Side-chain replacements in an antibody against a Micromonospora carrier domain

The starting design is an antibody Fv whose loops are modelled against the helices of a carrier domain-containing protein from Micromonospora.

Starting design: VH: EVQLVESGGGLVQPGGSLRLSCAASGFTFSDSTMNWVRQAPGKGLEWVGEIENKLFLYTTHYAESVKGRFTISRDDSKNSLYLQMNSLKTEDTAVYYCARDPREVTRGTVNYNDEDPWGQGTTVTVSS VL: DIVMTQTPLSLSVTPGQPASISCKSSQSLDGGFLGNSLNWVLQKPGQSPQRLIYEWSNRDSGVPDRFSGSGSGTDFTLKISRVEAEDVGVYYCMQDADDYTFGQGTKLEIK

Target: MADADSTLDQLVALLLRRQGNPVDSIGPDDQLLDLAVDSIDMAYLMSHFERQYDADFADEDFELSRYVTVGDLAKAIDARING

In silico complex, binder last:
């Protein structure tokens, strides 16, 4: 079972690996829009966590507009994996 | 400097089991995603599977041809990668290589290694 | 799975002449989350595979500059500007965007 810190750490690592990432460090308060995350990036991120945890996310979970910060997204992912 | 050394190959009958090892040196093994790749005699390269680092929970993925029969594991304290092969078939006959994923993933960075040697391989022969 | 298709499967080249190997992917490898996920691997006779090119165009350490990779989307090319005797072997393209998938290989021979 994943915990919130592990989910956040994985999300940050993926965002730092992302092609076009504009920054050297990422924390939970950083906004997804400031990082230039788009809907294609969101699809990748959510599919990664679906595969890793054998989860089945709803279509609305893939909507970028539901999330403001990296932390917000990490919490939502963690709730789905553990819930 | 980067070295990968496979061992544990040999002759085994169909239905048998064999465990391969890969000893790593010259890099931070615990940060790396590791792969097994095989090559049947006279054939091309075929990916067998991967194991991710601790940050990604040591999650494993397998080619369909080996899923359910092969298990990849690692011991970061020993810089070692393993392939447990059960229910072996004649079509599993191959040279088995371990290889590092070229992307080195840490909590804060991703780097591509510009030197990424493969090991020498270890030969598995599955024959009656 | 992403299917990688190489052409030609066999290539015979006079020393000093150029060679070109094509690789096509069943899905675009460009613009993905991690970027370009196309690599070229050479296996010389009797040897283990060795990577030549990562991220479509970056040469690994020690790889001569007569080797170059190019391409985008689904179409990728490895070029050797002047083939030498030591270049004989089987060349594979490989994607690492979603698991690993290798092309069928292109055998390069000297004629």
């Amino acid at each position: 079972m994943a915990d919130a810190d592990s989910t956040l750490d994985q999300l940050v690592a993926l965002l730092l690996r992302r092609q076009g990432n504009p920054v050297d460090s990422i924390g939970p308060d950083d906004q997804l829009l400031d990082l230039a995350v788009d809907s294609i990036d969101m699809a990748y991120l959510m599919s990664h966590f679906e595969r890793q945890y054998d989860a089945d996310f709803a279509d609305e979970d893939f909507e970028l507009s539901r999330y403001v910060t990296v932390g917000d997204l990490a919490k939502a992912i963690d709730a789905r994996i553990n819930g | 400097e980067v070295q990968l050394v496979e061992s544990g190959g040999g002759l085994v009958q169909p239905g048998g089991s064999l465990r391969l090892s890969c000893a790593a040196s010259g890099f931070t093994f615990s940060d790396s995603t590791m792969n097994w790749v095989r090559q049947a005699p006279g054939k091309g390269l075929e990916w067998v599977g991967e194991i991710e680092n601790k940050l990604f929970l040591y999650t494993t993925h397998y080619a369909e041809s080996v899923k359910g029969r092969f298990t990849i594991s690692r011991d970061d304290s020993k810089n070692s990668l393993y392939l447990q092969m059960n229910s072996l078939k004649t079509e599993d006959t191959a040279v088995y290589y371990c290889a590092r994923d070229p992307r080195e993933v840490t909590r804060g960075t991703v780097n591509y290694n510009d030197e990424d040697p493969w090991g020498q391989g270890t030969t598995v022969t599955v024959s009656s | 799975d992403i299917v990688m298709t190489q052409t030609p499967l066999s290539l015979s080249v006079t020393p000093g002449q150029p060679a070109s190997i094509s690789c096509k992917s069943s899905q675009s490898l460009d613009g993905g989350f991690l970027g370009n996920s196309l690599n070229w691997v050479l296996q010389k006779p009797g040897q283990s595979p060795q990577r030549l090119i990562y991220e479509w165009s970056n040469r690994d350490s020690g790889v001569p500059d007569r080797f170059s990779g190019s391409g985008s989307g689904t179409d990728f090319t490895l070029k050797i500007s002047r083939v030498e005797a030591e270049d004989v072997g089987v060349y594979y393209c490989m994607q690492d965007a979603d698991d690993y998938t290798f092309g069928q290989g292109t055998k390069l021979e000297i004629k």

Residues are numbered sequentially along each chain, not by an antibody scheme. In CDR-H2, heavy L55, F56 and L57 cover a helical patch that includes target Q10, A13, L14, H48 and Y53. CDR-H3 lies against target R17, and its heavy R107 forms a salt bridge with target D9. In CDR-L1, light F33 nestles among target L14, Y44, L45 and their neighbours. All structures and binding changes here are computed predictions, not measurements.

Variant 1. Heavy L55 rests against target D9 and Q10, with a backbone hydrogen bond to Q10. Is predicted binding lost with heavy L55->I?

Result: No, it is gained, and this variant becomes the current lead. Isoleucine keeps the same contacts, so they do not explain the gain. Its branch close to the backbone may suit the shape of the loop.

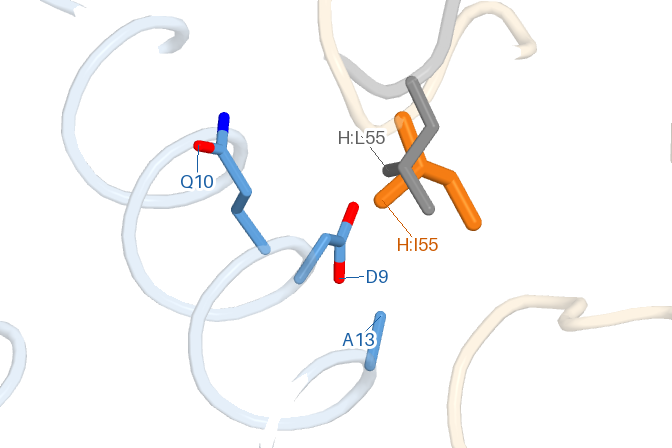
Heavy L55->I beside target D9, Q10 and A13, with the old side chain gray, the new one orange and target residues blue. In every panel, a dashed line is a polar contact in that particular model; some don't hold up in repeat predictions, and the text doesn't count them.

Variant 2. Light G31, in CDR-L1, only grazes target Q19. True or false: light G31->D strengthens binding to the target?

Result: True, predicted binding improves, and the replacement is kept. The aspartate just brushes target Y44, while heavy V110 gains packing against target A13. With so little direct contact, the benefit may come from restraining a flexible loop or shifting how the antibody sits.

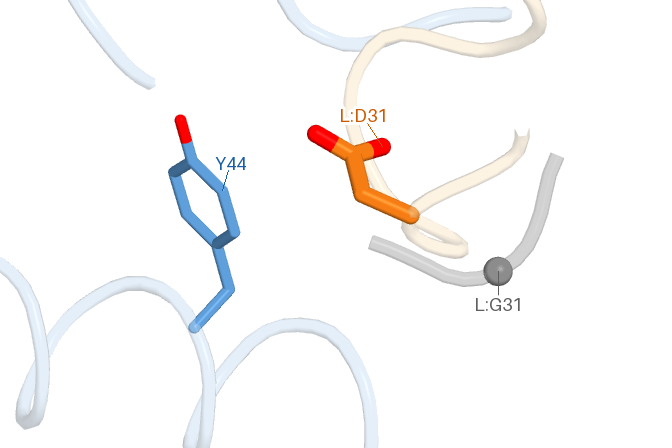
Light G31->D near target Y44, with the old binder laid onto the new pose.

Variant 3. Heavy S32, in CDR-H1, has no lasting contact with the target, and light L34, in CDR-L1, leans on target R17. Which better describes a variant with heavy S32->Y and light L34->F: a stronger binder than the current lead, or a weaker one?

Result: A stronger binder, by prediction, and both replacements are carried forward. Light F34 keeps target R17 and adds Y44, while heavy Y32 still finds no steady partner. The added aromatic packing is a plausible cause, but neither replacement is tested alone.

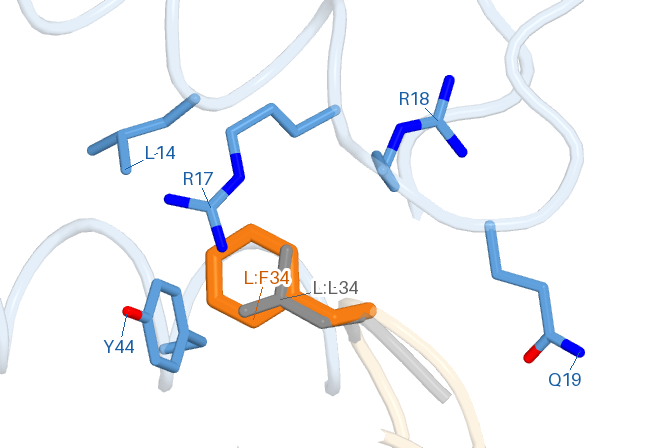
Light L34->F with target L14, R17, R18, Q19 and Y44.

Variant 4. Light F33 sits among target L14, R18, D41, Y44 and L45 and shares a backbone hydrogen bond with target Q19. Light F34 touches target R17 and Y44. Imagine a binder that differs from the current lead only by light F33->H and light F34->A. How would its affinity compare?

Result: Predicted affinity is much lower, so the lead stands. Light H33 retains only target R18, and light A34 merely skims target Q19. Heavy I55 and L57 also lose hold of target Q10 and Q52, respectively. Removing so much hydrophobic surface probably unsettles the wider interface, though the share of each replacement is unknown.

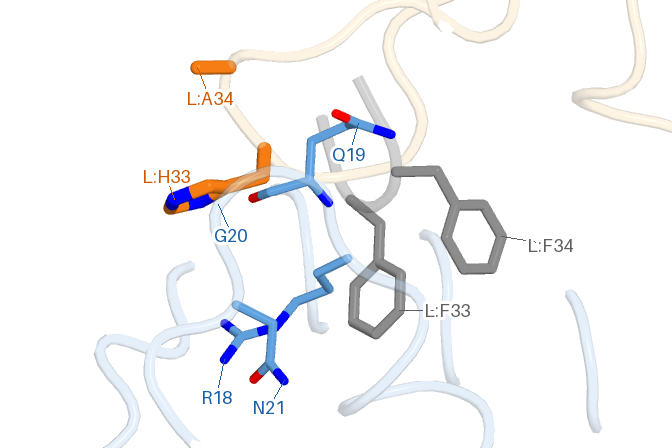
Light F33->H and F34->A near target R18, Q19, G20 and N21, with the old binder laid onto the new pose.

Variant 5. Heavy F56 fits among target Q10, A13, L14 and H48. Statement: heavy F56->Y would impair recognition of the target. True?

Result: True, modelled recognition is severely impaired, and phenylalanine stays. Tyrosine packs only against target A13. Heavy I55 loses its contacts with target Q10, and heavy L57 loses target Q52. The site probably has no room or suitable partner for the added hydroxyl.

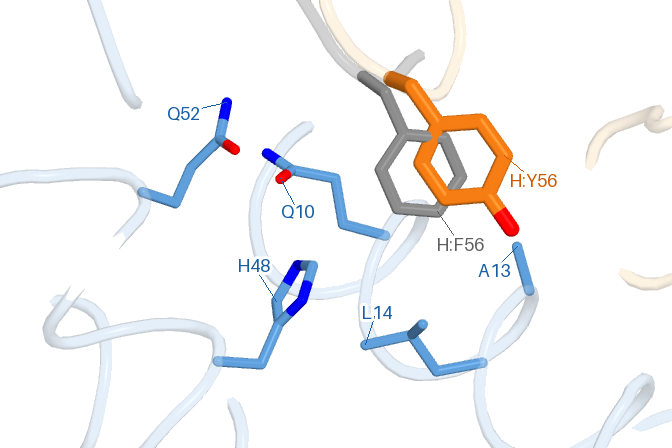
Heavy F56->Y among target Q10, A13, L14, H48 and Q52.

Variant 6. Tryptophan offers the same site a larger ring system. Does heavy F56->W sacrifice binding strength?

Result: Yes, predicted strength falls, and the variant is set aside. Tryptophan still reaches target Q10, A13, L14 and H48, but target Q52 loses its packing with heavy L57 and its hydrogen bond with heavy T59. The extra bulk seems to fit at its neighbours' expense.

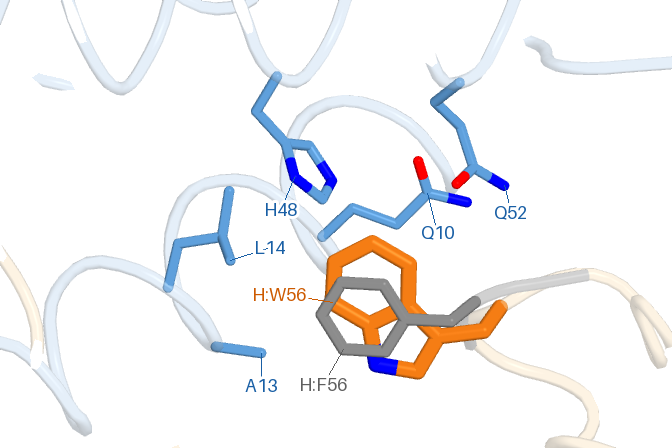
Heavy F56->W among target Q10, A13, L14, H48 and Q52.

Variant 7. In the current lead, heavy V105 of CDR-H3 makes only glancing contact with target A13. Is binding lost with heavy V105->A?

Result: Yes, predicted binding declines, so valine is retained. Alanine has no steady contact, heavy R103 no longer packs against target R17, and heavy V110 trades target A13 for a backbone hydrogen bond with target D24. Valine may help to hold the loop in shape.

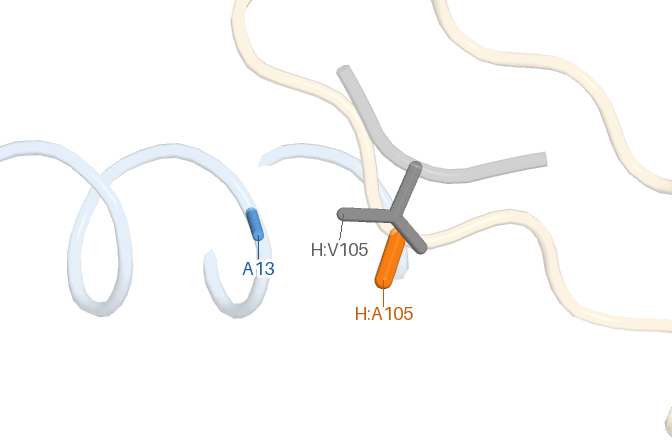
Heavy V105->A near target A13.

Variant 8. Heavy L57 lies against target Q52 and Y53, and light F34 against target R17 and Y44. True or false: heavy L57->Y together with light F34->S strengthens binding?

Result: False; computed binding gets much weaker, and neither is kept. Heavy Y57 holds target Y53 but leaves Q52 for A2 and S6, hydrogen bonding to the latter. Light S34 makes only faint contacts. Light D31 settles against target Y44, while heavy F56 loses target H48. A displaced CDR-H2, thinner CDR-L1 packing or both could be responsible.

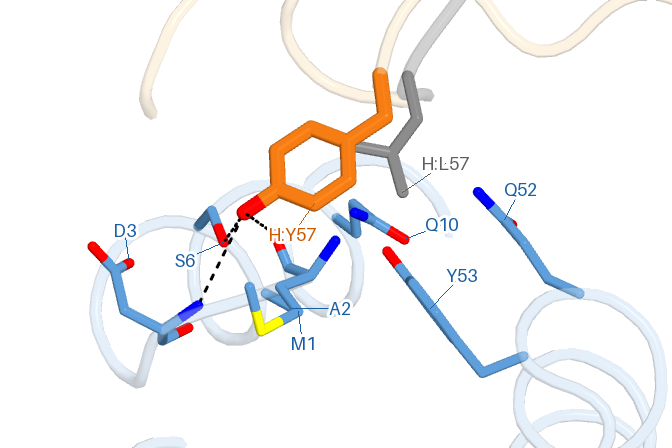
Heavy L57->Y with target M1, A2, D3, S6, Q10, Q52 and Y53.

Variant 9. Heavy L57 and T59 both engage target Q52, by packing and by a hydrogen bond respectively. Do heavy L57->F and heavy T59->L together make a stronger binder than the current lead, or a weaker one?

Result: A far weaker one in the prediction, leaving the lead unchanged. Heavy F57 touches target M1, A2, S6 and Y53, heavy L59 has no stable contact, and heavy F56 again loses target H48. Abandoning target Q52 is a likely cost, and either replacement could contribute.

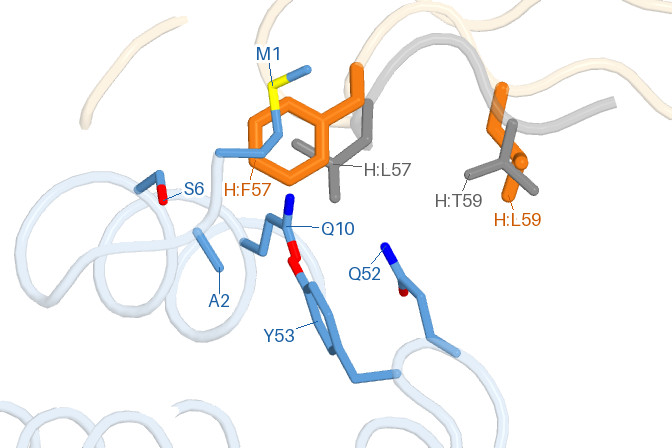
Heavy L57->F and T59->L with target M1, A2, S6, Q10, Q52 and Y53.

Variant 10. Light F34 spans target R17 and Y44. Imagine the current lead with only light F34->W changed. How would its affinity compare?

Result: Expected affinity is lower, and the replacement is dropped. Yet tryptophan adds packing with target L14 and R18 and a hydrogen bond to Y44, and the backbone of light G35 bonds to target Q19. The contacts do not explain the decline, although accommodating the larger ring may cause strain.

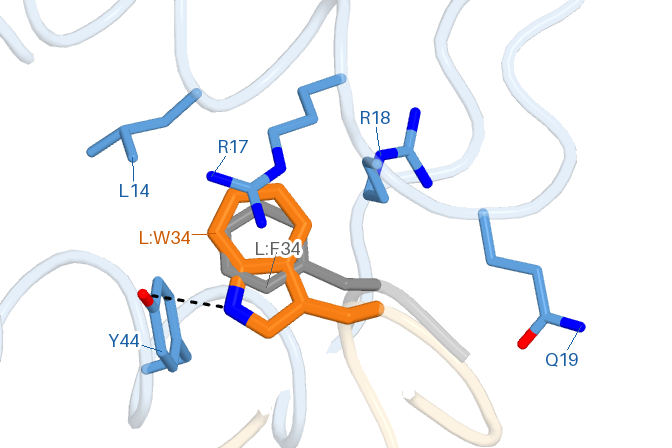
Light F34->W with target L14, R17, R18, Q19 and Y44.

Variant 11. Heavy I55 rests on target D9 and Q10. Statement: heavy I55->Y would impair recognition. True?

Result: True, predicted recognition suffers greatly, and isoleucine stays. Tyrosine keeps target D9 and the backbone hydrogen bond to Q10 but no longer packs against Q10, and heavy L57 parts from target Q52. The ring is probably too large to let the loop sit closely.

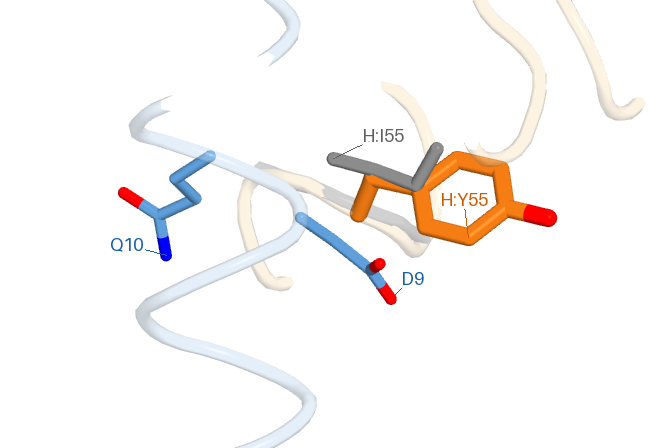
Heavy I55->Y beside target D9 and Q10.

Variant 12. Heavy L57 covers target Q52 and Y53. Does heavy L57->T sacrifice binding strength?

Result: Yes, modelled strength drops sharply, so leucine remains. Threonine only brushes target S6, Q10, Q52 and Y53, and heavy F56 loses target H48. The shorter, more polar side chain apparently cannot fill leucine's space.

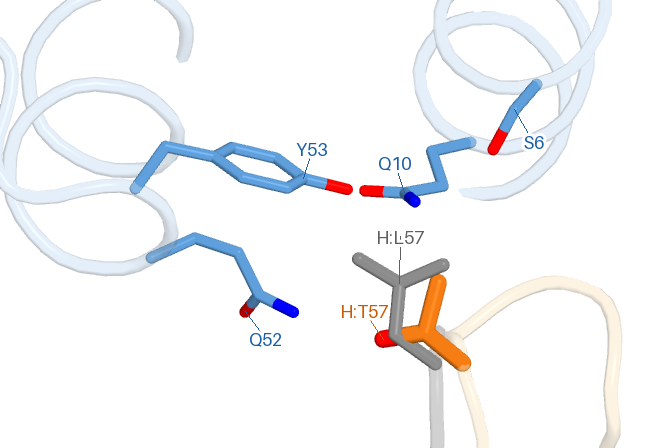
Heavy L57->T with target S6, Q10, Q52 and Y53.

Variant 13. Light F34 presents a nonpolar ring to target R17 and Y44. Is binding lost with light F34->N?

Result: No, predicted binding is roughly preserved, though the current lead keeps its place. Asparagine gives up the packing and forms a hydrogen bond with target Y44. That bond may compensate, suggesting that a ring is not essential here.

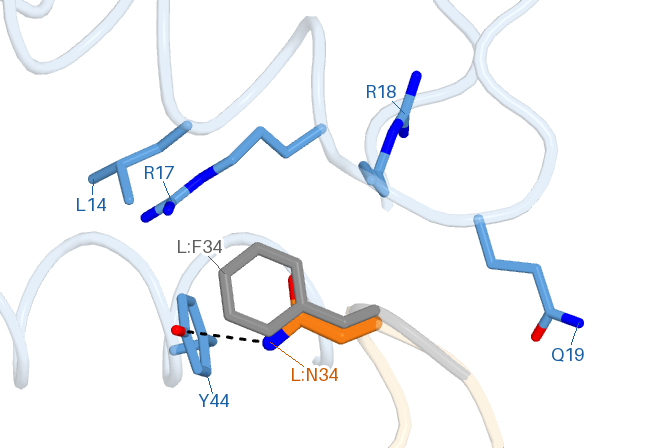
Light F34->N with target L14, R17, R18, Q19 and Y44.

Variant 14. Heavy F56 occupies the space between target Q10, A13, L14 and H48. True or false: heavy F56->S strengthens binding?

Result: False; predicted binding is far weaker, and the variant is discarded. Serine scarcely reaches target Q52. Heavy L57 shifts from target Q52 and Y53 to Q10, heavy I55 loses its backbone hydrogen bond, and heavy T109 picks up target S25. The phenyl ring appears to anchor the whole CDR-H2 tip.

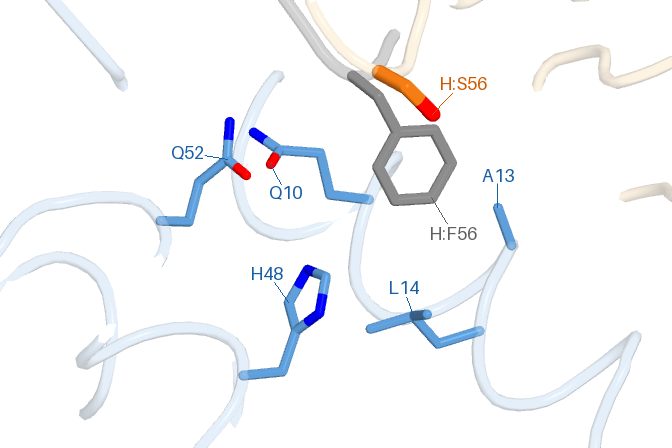
Heavy F56->S among target Q10, A13, L14, H48 and Q52.

Variant 15. Light F33 contacts target L14, R18, D41, Y44 and L45. Which better describes the light F33->L variant: a stronger binder than the current lead, or a weaker one?

Result: A much weaker one, as computed, so phenylalanine stays. Leucine loses target L45 but keeps the other contacts, including the backbone bond to target Q19. Light D31 and F34 gain packing against target Y44 and R18, respectively. Hydrophobicity alone seems insufficient, and the ring's reach and flat shape probably matter.

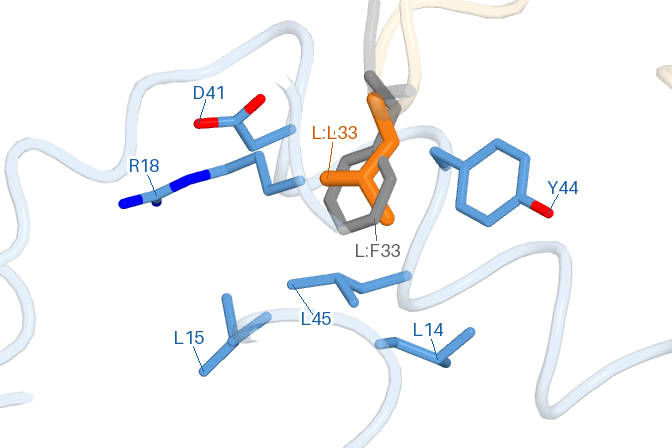
Light F33->L among target L14, L15, R18, D41, Y44 and L45.

Variant 16. Heavy I55 sets a nonpolar side chain against the polar target residues D9 and Q10. Imagine changing only heavy I55->Q. How would affinity compare?

Result: Predicted affinity is lower, and the lead holds. Glutamine keeps target D9, adds a hydrogen bond to its backbone and retains the backbone bond to target Q10. Like tyrosine, however, it loses packing against Q10, which may outweigh the new bond.

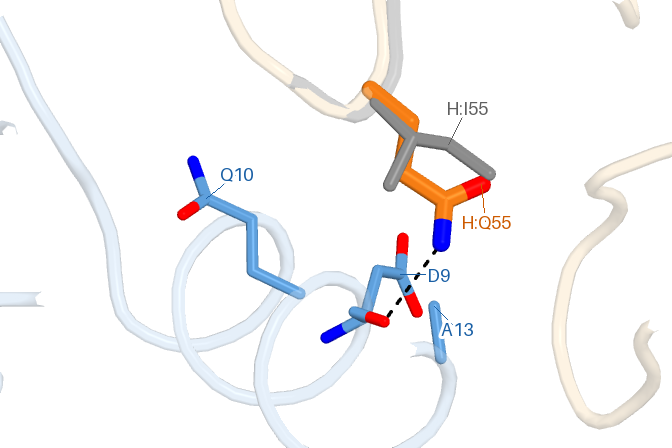
Heavy I55->Q beside target D9, Q10 and A13.

The best design overall is variant 3, carrying heavy S32->Y, heavy L55->I, light G31->D and light L34->F. It is predicted to bind far better than the start, and its interface is modelled with confidence.

Final design: VH: EVQLVESGGGLVQPGGSLRLSCAASGFTFSDYTMNWVRQAPGKGLEWVGEIENKIFLYTTHYAESVKGRFTISRDDSKNSLYLQMNSLKTEDTAVYYCARDPREVTRGTVNYNDEDPWGQGTTVTVSS VL: DIVMTQTPLSLSVTPGQPASISCKSSQSLDDGFFGNSLNWVLQKPGQSPQRLIYEWSNRDSGVPDRFSGSGSGTDFTLKISRVEAEDVGVYYCMQDADDYTFGQGTKLEIK

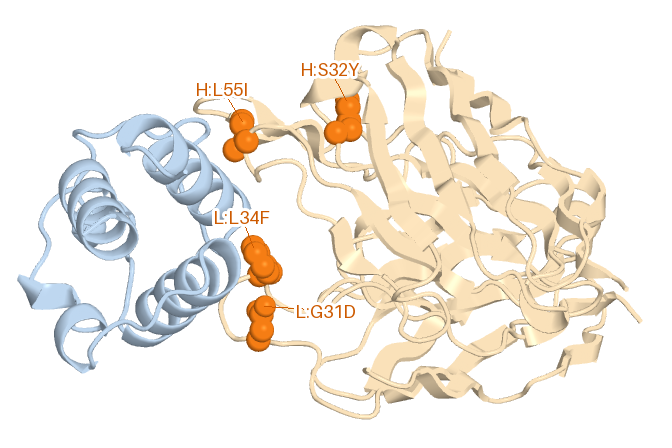
The whole final complex, with the target pale blue, the binder pale orange and side chains that differ from the start as orange spheres.

Against this target, the predictions favor phenylalanine anchors at heavy 56, against target Q10, A13, L14 and H48, and at light 33, reaching target Y44 and L45. Even similar side chains, tyrosine at the first and leucine at the second, fare much worse. Flanking heavy F56, they favor medium-sized aliphatic residues: isoleucine at heavy 55 against target D9 and Q10, and leucine at heavy 57 against target Q52 and Y53. Light 34 accepts phenylalanine or asparagine, each engaging target Y44. Light D31 and heavy V105 are preferred despite little direct contact.

The favored design also has heavy T59 hydrogen bonded to target Q52, heavy R107 paired with target D9, a backbone bond from heavy G108 to target I26, and heavy V110 against target A13, L16 and R17, although none of these is tested alone.

The predictions argue against shrinking the anchors, against tryptophan at heavy 56 or light 34, and against bulky rings or polar side chains at heavy 55 and 57, with the caution that rings at heavy 57 appear only in paired replacements. They favor a close fit of the existing core over extra contacts or hydrogen bonds.